Side-chain replacements in a minibinder against lipoprotein LpqN

The surface that the binder covers on LpqN, a lipoprotein from Mycolicibacterium, consists of an exposed beta strand, the adjoining face of its sheet, and the loops and helices around them. Hydrophobic side chains occupy much of the sheet face, with charged groups along its margins. The binder, a miniprotein of 94 residues, pairs its own strand with the exposed one and lays its second helix across the sheet. All structures and binding outcomes described here come from prediction, and none has been measured.

Target sequence: MTATTGAPGAPTVIVAVPDGFSQAAPASGDVALNLTGPDGLTGTVKISPTPLDAGAAFRQYADARTAGHEFNSVSILPDELCGYSGQKLMGVLADKPGGGSDYVDRIVHVWTNSGDYLIALQLQGPAGSKGLDAAKPVLLGDFGIRLG

Starting binder sequence: RRRFRRDLDAFLRALGFIRRRGDDDEEIERRMRRFLRELAREVFRVLAREFIDLLMSGSDDDALEDILDMIEIFLRAAEDSGVDYETRIVVRRQ

This is the structural model for those sequences.
Amino acid sequence: MTATTGAPGAPTVIVAVPDGFSQAAPASGDVALNLTGPDGLTGTVKISPTPLDAGAAFRQYADARTAGHEFNSVSILPDELCGYSGQKLMGVLADKPGGGSDYVDRIVHVWTNSGDYLIALQLQGPAGSKGLDAAKPVLLGDFGIRLG
Amino acid sequence: RRRFRRDLDAFLRALGFIRRRGDDDEEIERRMRRFLRELAREVFRVLAREFIDLLMSGSDDDALEDILDMIEIFLRAAEDSGVDYETRIVVRRQ
Repeated sequence: MTATTGAPGAPTVIVAVPDGFSQAAPASGDVALNLTGPDGLTGTVKISPTPLDAGAAFRQYADARTAGHEFNSVSILPDELCGYSGQKLMGVLADKPGGGSDYVDRIVHVWTNSGDYLIALQLQGPAGSKGLDAAKPVLLGDFGIRLG
Repeated sequence: RRRFRRDLDAFLRALGFIRRRGDDDEEIERRMRRFLRELAREVFRVLAREFIDLLMSGSDDDALEDILDMIEIFLRAAEDSGVDYETRIVVRRQ
């Protein structure tokens, strides 16, 4: 499935859609694709222009991903795709006892003739969701990047 | 699904004992490192969730300290096994 924001010069992302997921609300702004899956699972592809180098963009991303959540966690591994620097993130977002979400992200910093972009693939579900593990290798596997 | 969370070093030594010079030794090690990296992140997420749930439920300091000690021991063991990752737990206090 092809994900794009439609912005001139922005890259296009080619993702595999996990079983039981379907396209949801239309793309808007930096959100290139919204997916919903079973049991409250969601998938999101974001393609954001950034003036930041990879390291700074990744730090800003991790902070933004957990912002607004009083309790949260994140683990970060360095990553790479098609020669671009990236990161894998995984963690917990909690706002109340016994609730919240688990999330798994893969992000890649892409430089192009029209500027730099941060591509973020996000997978999220209710705390303890078993479907998250099954969807992770499909959505967050090596995805395609097509320069604009 | 079996996790090797209590004895990662023994598991690696067992693989090293079985490991003989052959065509796939480097591939086996690479696969096992990748496996350990993903496992470590999954275990950390579970432990972080437990810590956060205990904290939000108003558990006593001993219970919170015990889970933090488990997290510290786990992260130390993962680092000693060559896993290169960064972790963070955020608790915002009023």

In the starting model, binder residues E86, R88, V90 and R92 form backbone hydrogen bonds with target residues I76, V74, N72 and E70, respectively. The binder's helix runs from the target's L77, past M90 and V92, to F71 and P97. Each round makes one or more replacements in the current lead, the best design so far, which at first is the starting sequence.

The first round makes the replacement M56Q, and predicted binding is unchanged relative to the current lead. On the binder's helix, M56 rests against the target's F71 and the loop from D95 to P97. Glutamine keeps F71 and P97 and hydrogen bonds to the backbone of K96, while the binder's F44 loses touch with target S75. The polar gain may offset the lost packing, and methionine stays.

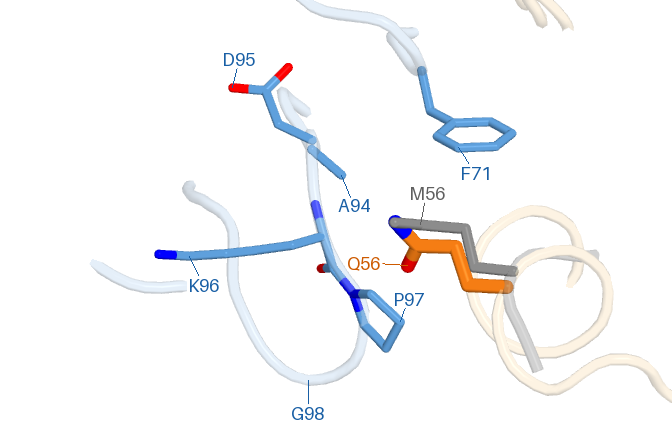
Binder replacement M56Q near target F71, K96 and P97, with the old side chain in gray, the new one in orange and target residues in blue. Each close-up shows one of several predicted models, with close polar atoms joined by dashes; some don't hold up in repeat predictions, and the text doesn't count them.

When R49L is introduced, the prediction is for impaired binding. R49, in the middle of the helix, lies against target V92 and A127, hydrogen bonds to the backbone of G99 and S101, and forms a salt bridge with D102. Leucine could supply none of those polar interactions, but the variant cannot be placed reliably on the target, so its actual contacts are unknown. It is discarded.

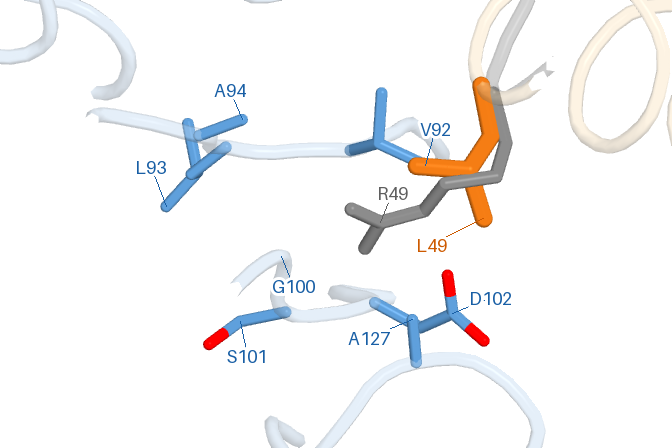
Binder replacement R49L near target V92, S101, D102 and A127.

With R49N in place, modelled binding is weaker than for the current lead. Asparagine is polar, but it is short and has no charge to pair with the target's D102. Again no trustworthy model of the complex emerges. The starting design seems to depend on something that neither leucine nor asparagine provides, and R49 is retained.

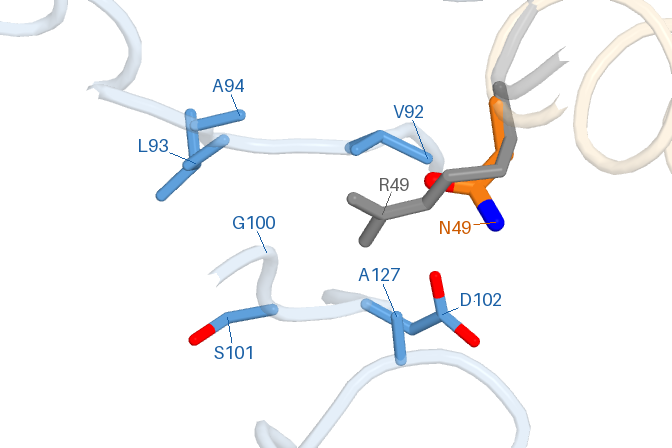
Binder replacement R49N near target V92, G100, S101 and D102.

In the fourth round, the R41Q variant shows far better predicted binding. The helix residue R41 lies across target S75, L77, K88 and M90, which puts its positive charge near a lysine. Glutamine still touches L77 and M90, and adds hydrogen bonds to the S75 side chain and the backbone of S75 and K88. A neutral amide that both donates and accepts hydrogen bonds plausibly suits this spot better than a bulky cation. Elsewhere, binder R37 gains a hydrogen bond to the target's P78 backbone, and binder D53 meets P97. This variant becomes the current lead.

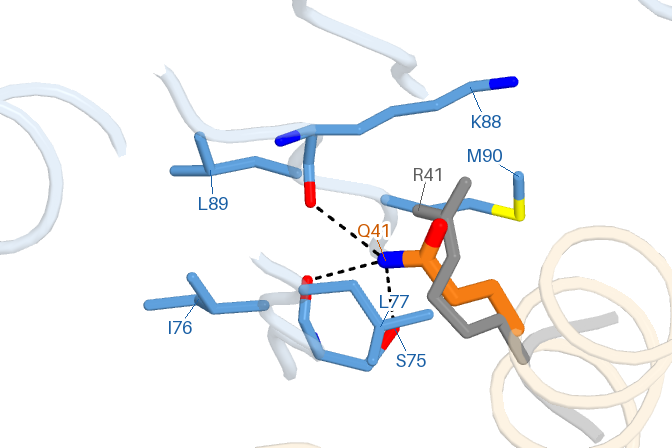
Binder replacement R41Q among target S75, L77, K88 and M90.

When R37Q is tested, it comes out level with the current lead in predicted binding. One helical turn earlier, glutamine preserves the arginine's contact with target L77 but drops the hydrogen bond to the P78 backbone. The binder's R34 takes over that bond, which may explain why the loss costs nothing evident. R37 is kept.

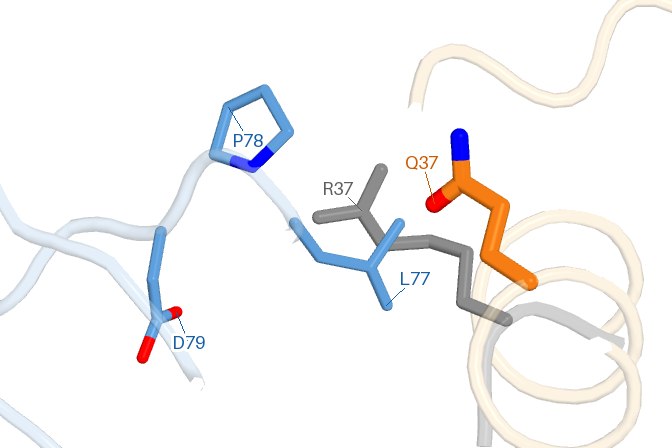
Binder replacement R37Q beside target L77, P78 and D79.

Taken together, R49N/M56D/E86Y appear in the prediction to disfavor binding strongly. N49 touches target V92 and hydrogen bonds to D102, but lacks the arginine's salt bridge and backbone bonds. D56 retains only P97 of the methionine's target partners, and the binder's D53 loses its hold on the target's P97 and G98. On the strand, Y86 pairs with target I76 just as glutamate does. The losses thus cluster on the helix, although no single replacement can be blamed, and all three are dropped.

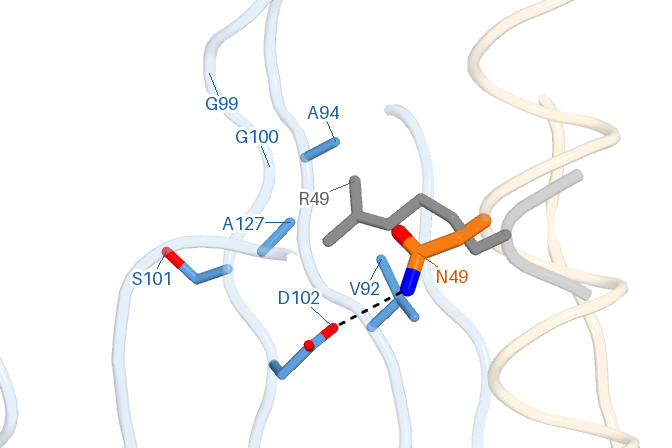
Binder replacement R49N near target V92, G99, S101 and D102.

For Y85L, the seventh round predicts improved binding relative to the current lead. Y85, in the loop leading into the binder's strand, touches target S75 and L77, whereas leucine touches only L77. The contacts alone do not explain the gain, though a smaller aliphatic side chain may fit more comfortably against the target's leucine. Y85L joins R41Q in the lead.

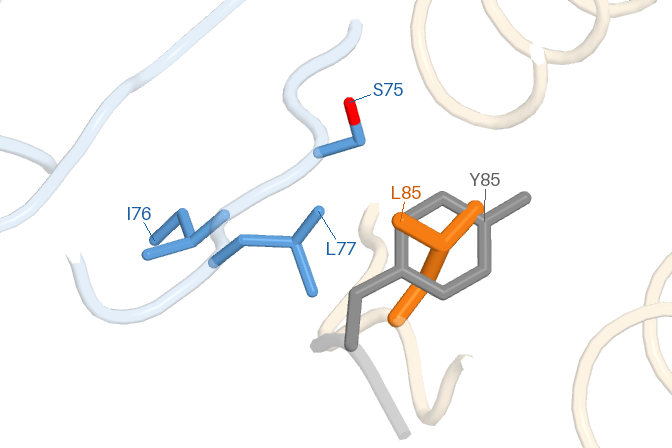
Binder replacement Y85L beside target S75, I76 and L77.

If T87V is introduced, the computed verdict is no change in binding. Threonine and valine are similar in shape, and their branching suits a beta strand. Both rest against target S75, so the threonine hydroxyl seems to contribute little. The replacement is not adopted in this round.

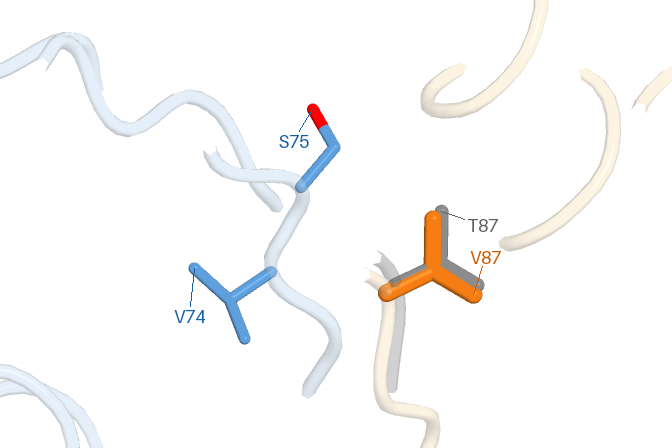
Binder replacement T87V opposite target V74 and S75.

With A48S in place, predicted binding is about the same as for the current lead. The helix residue A48 only grazes target S73. Serine forms a hydrogen bond with it, and the binder's F44 gains contact with target V74. A hydroxyl must give up water to make such a bond, which may leave little net benefit. Alanine remains.

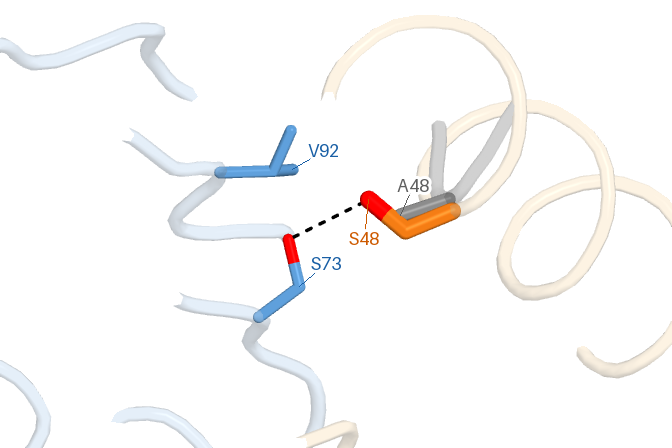
Binder replacement A48S near target S73 and V92.

The M56Q variant of the present lead shows unchanged binding in the model. Methionine here touches target F71, K96 and P97, and glutamine keeps F71 and P97, this time without a hydrogen bond to K96. The contact with K96 therefore looks dispensable, and the lead stands.

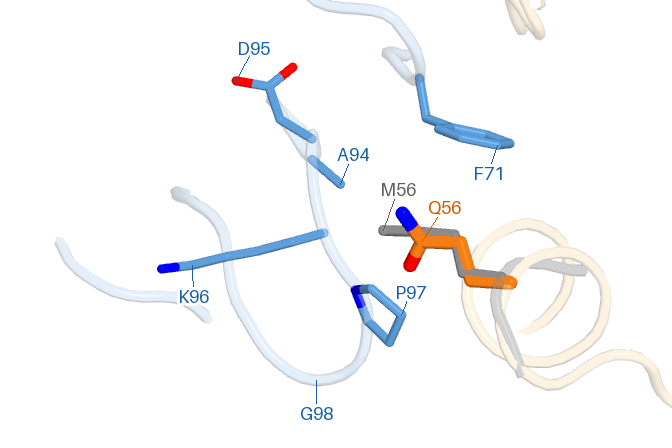
Binder replacement M56Q between target F71 and the loop containing K96 and P97.

When E38K/Q41E/R88L is tested, it is predicted to fall far behind the current lead. On the helix, K38 loses the glutamate's salt bridge with target K88. E41 picks up that lysine but gives up the glutamine's hydrogen bonds to S75 and the K88 backbone. On the strand, L88 preserves backbone pairing with target V74 but loses the salt bridge to D63. The binder's E42 also leaves target M90 and K136. New salt bridges from binder R37 and R45 to target D79 and D102 evidently do not compensate. The three effects cannot be separated, and the set is rejected.

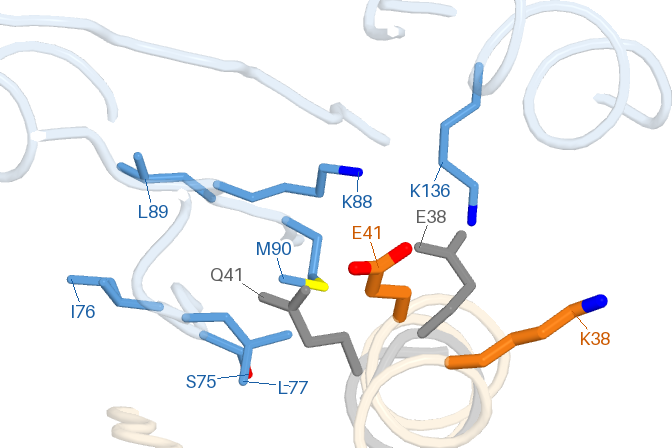
Binder replacements Q41E and E38K near target S75, K88, M90 and K136.

Taken on its own, R92S appears neutral for predicted binding. Just beyond the binder's strand, R92 leans against target E70 and shares a backbone hydrogen bond with it. Serine loses the packing but keeps the bond, suggesting that the side chain matters little here. The lead keeps R92.

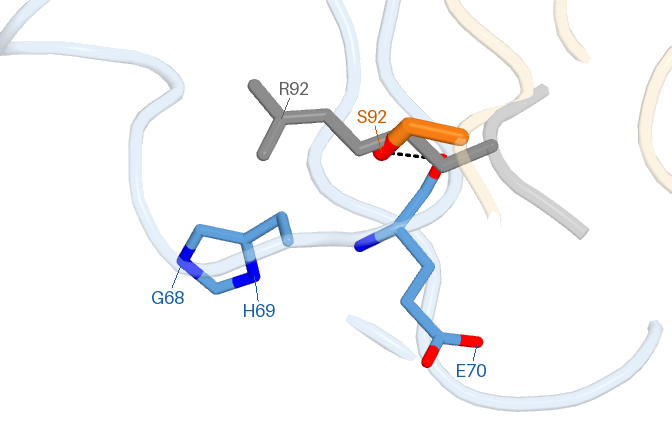
Binder replacement R92S beside target G68, H69 and E70.

Round thirteen combines R45K/L55F/T87V, and computed binding improves relative to the current lead. On the helix, K45 covers target M90, G91, V92 and D102 as arginine does, but its salt bridge goes to D102 instead of D133. F55 meets target F71, as leucine does, now offering an aromatic ring to an aromatic partner. V87 still rests on target S75. Since T87V alone is neutral, the gain more probably comes from one or both helix replacements, though neither is tested separately. All three are carried forward.

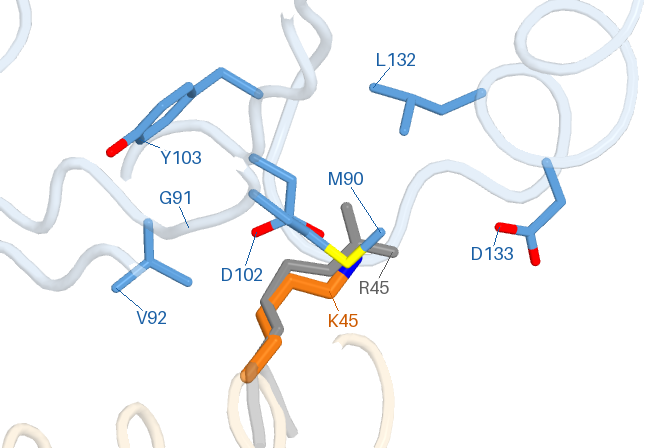
Binder replacement R45K near target M90, V92, D102 and D133.

If V43A is introduced, the prediction is no change in binding. Neither valine nor alanine at this helix position makes lasting contact with the target. A salt bridge appears between binder E38 and target K136 without evident benefit, and V43 is left in place.

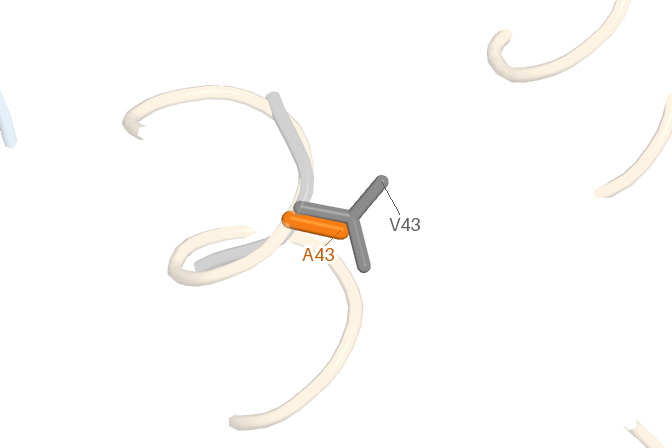
Binder replacement V43A, with no target residue close enough to be drawn.

With I52L/F55P/R88Y in place, modelled binding is far weaker than for the current lead. On the helix, L52 keeps target F71 but trades N72 for V92. P55 loses F71 altogether, and the binder's M56 parts from target F71, A94 and K96. Proline lacks a backbone hydrogen bond donor and may distort this end of the helix. Meanwhile Y88 stays paired with target V74 but cannot form the salt bridge with D63. Either loss could account for the decline, and none of the replacements is kept.

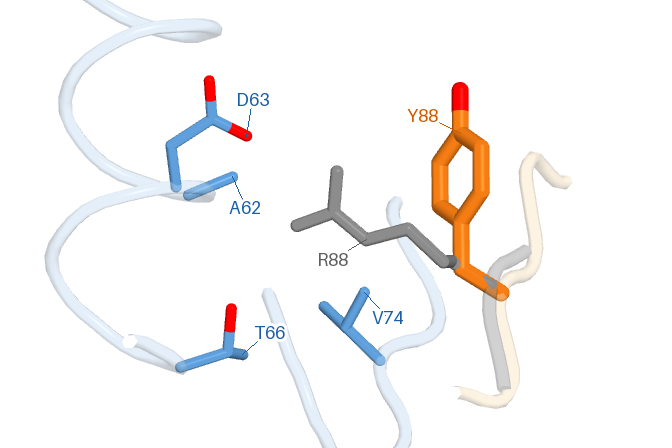
Binder replacement R88Y near target A62, D63, T66 and V74.

The M56Q variant, now with F55 as its neighbor, shows unchanged predicted binding. Glutamine gives up the methionine's contacts with target A94, D95 and K96 while holding F71 and P97. Elsewhere, binder E38 forms a salt bridge with target K136, and binder R88 a hydrogen bond with T66. A long, neutral side chain that reaches F71 and P97 seems sufficient, and M56 stays.

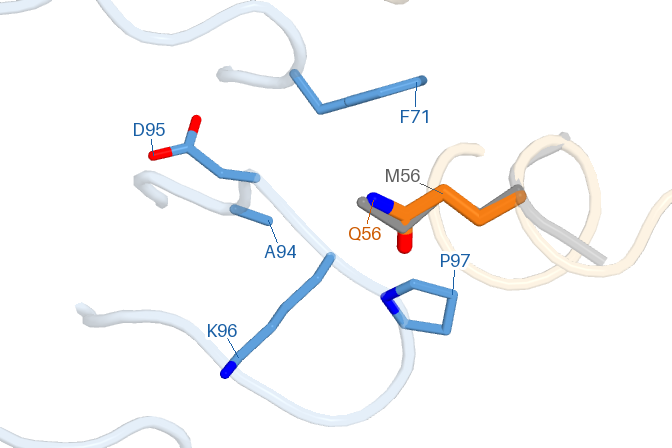
Binder replacement M56Q near target F71, A94, K96 and P97.

When R49A/V90N/R92P is tested, its predicted binding comes out level with the current lead. A49 only brushes target V92 and has none of the arginine's polar interactions. N90 keeps the backbone pairing with target N72 and adds a further hydrogen bond to it. P92 loses the backbone bond to target E70 but lies against E70 and F71. R49 is therefore not indispensable in this setting. The strengthened interface may absorb its loss, the companion replacements may compensate, or alanine may be better tolerated than leucine or asparagine. The lead is unaltered.

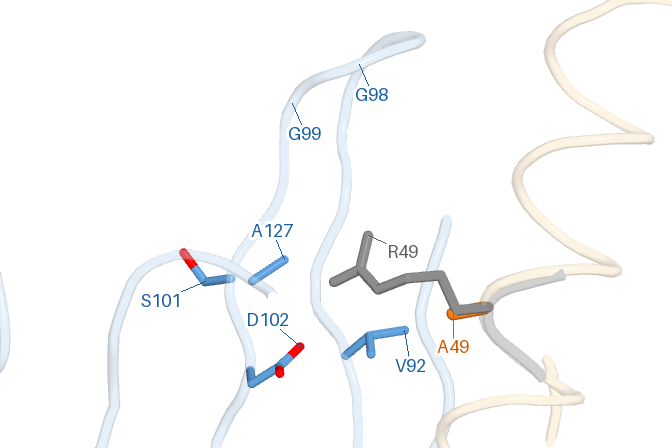
Binder replacement R49A near target V92, G99, S101 and D102.

Taken alone, V91A appears to leave computed binding as it is. In the loop after the binder's strand, alanine still reaches target F71, so the extra bulk of valine seems unnecessary. The binder's M56 loses contact with target A94, at no apparent cost, and V91 is retained.

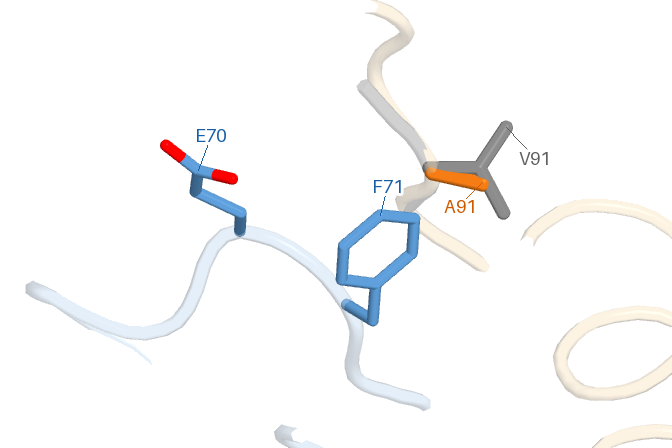
Binder replacement V91A beside target E70 and F71.

The best design overall is the lead from round thirteen, which carries R41Q/R45K/L55F/Y85L/T87V. It is predicted to bind far better than the starting design, and its interface is modelled with confidence.

Final binder sequence: RRRFRRDLDAFLRALGFIRRRGDDDEEIERRMRRFLRELAQEVFKVLAREFIDLFMSGSDDDALEDILDMIEIFLRAAEDSGVDLEVRIVVRRQ

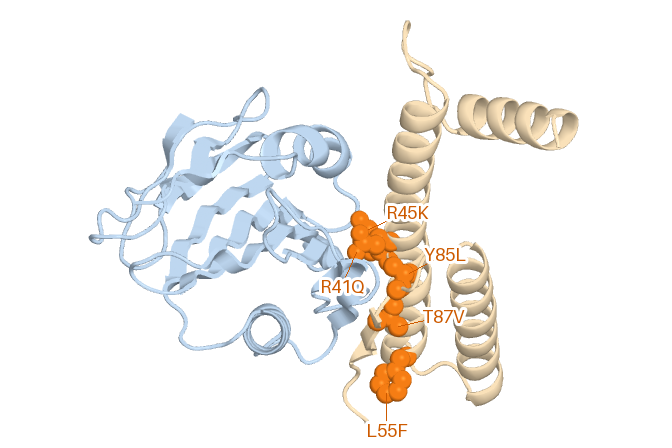
The whole final complex, with the target in pale blue, the binder in pale orange and the side chains that differ from the start as orange spheres.

The predictions favor a binder that pairs its backbone with the target's I76, V74 and N72 and covers the neighboring sheet with a helix. The clearest preference is at binder position 41, where neutral glutamine, hydrogen bonding to target S75 and the K88 backbone, does far better than arginine. At position 85, leucine is preferred to tyrosine against target L77. Lysine at 45, bridging to target D102, and phenylalanine at 55, against target F71, are favored in combination. Position 56 accepts methionine or glutamine, while binder positions 37, 43, 48, 87, 91 and 92 each tolerate the single replacement tried.

The models also support keeping binder E38 opposite target K88 and binder R88 opposite target D63, although these are changed only within combinations. Arginine is the safer choice at position 49, facing target D102, even though alanine is tolerated in one setting. Leucine or asparagine there is best avoided and, on weaker evidence, so are proline at 55, aspartate at 56 and glutamate at 41.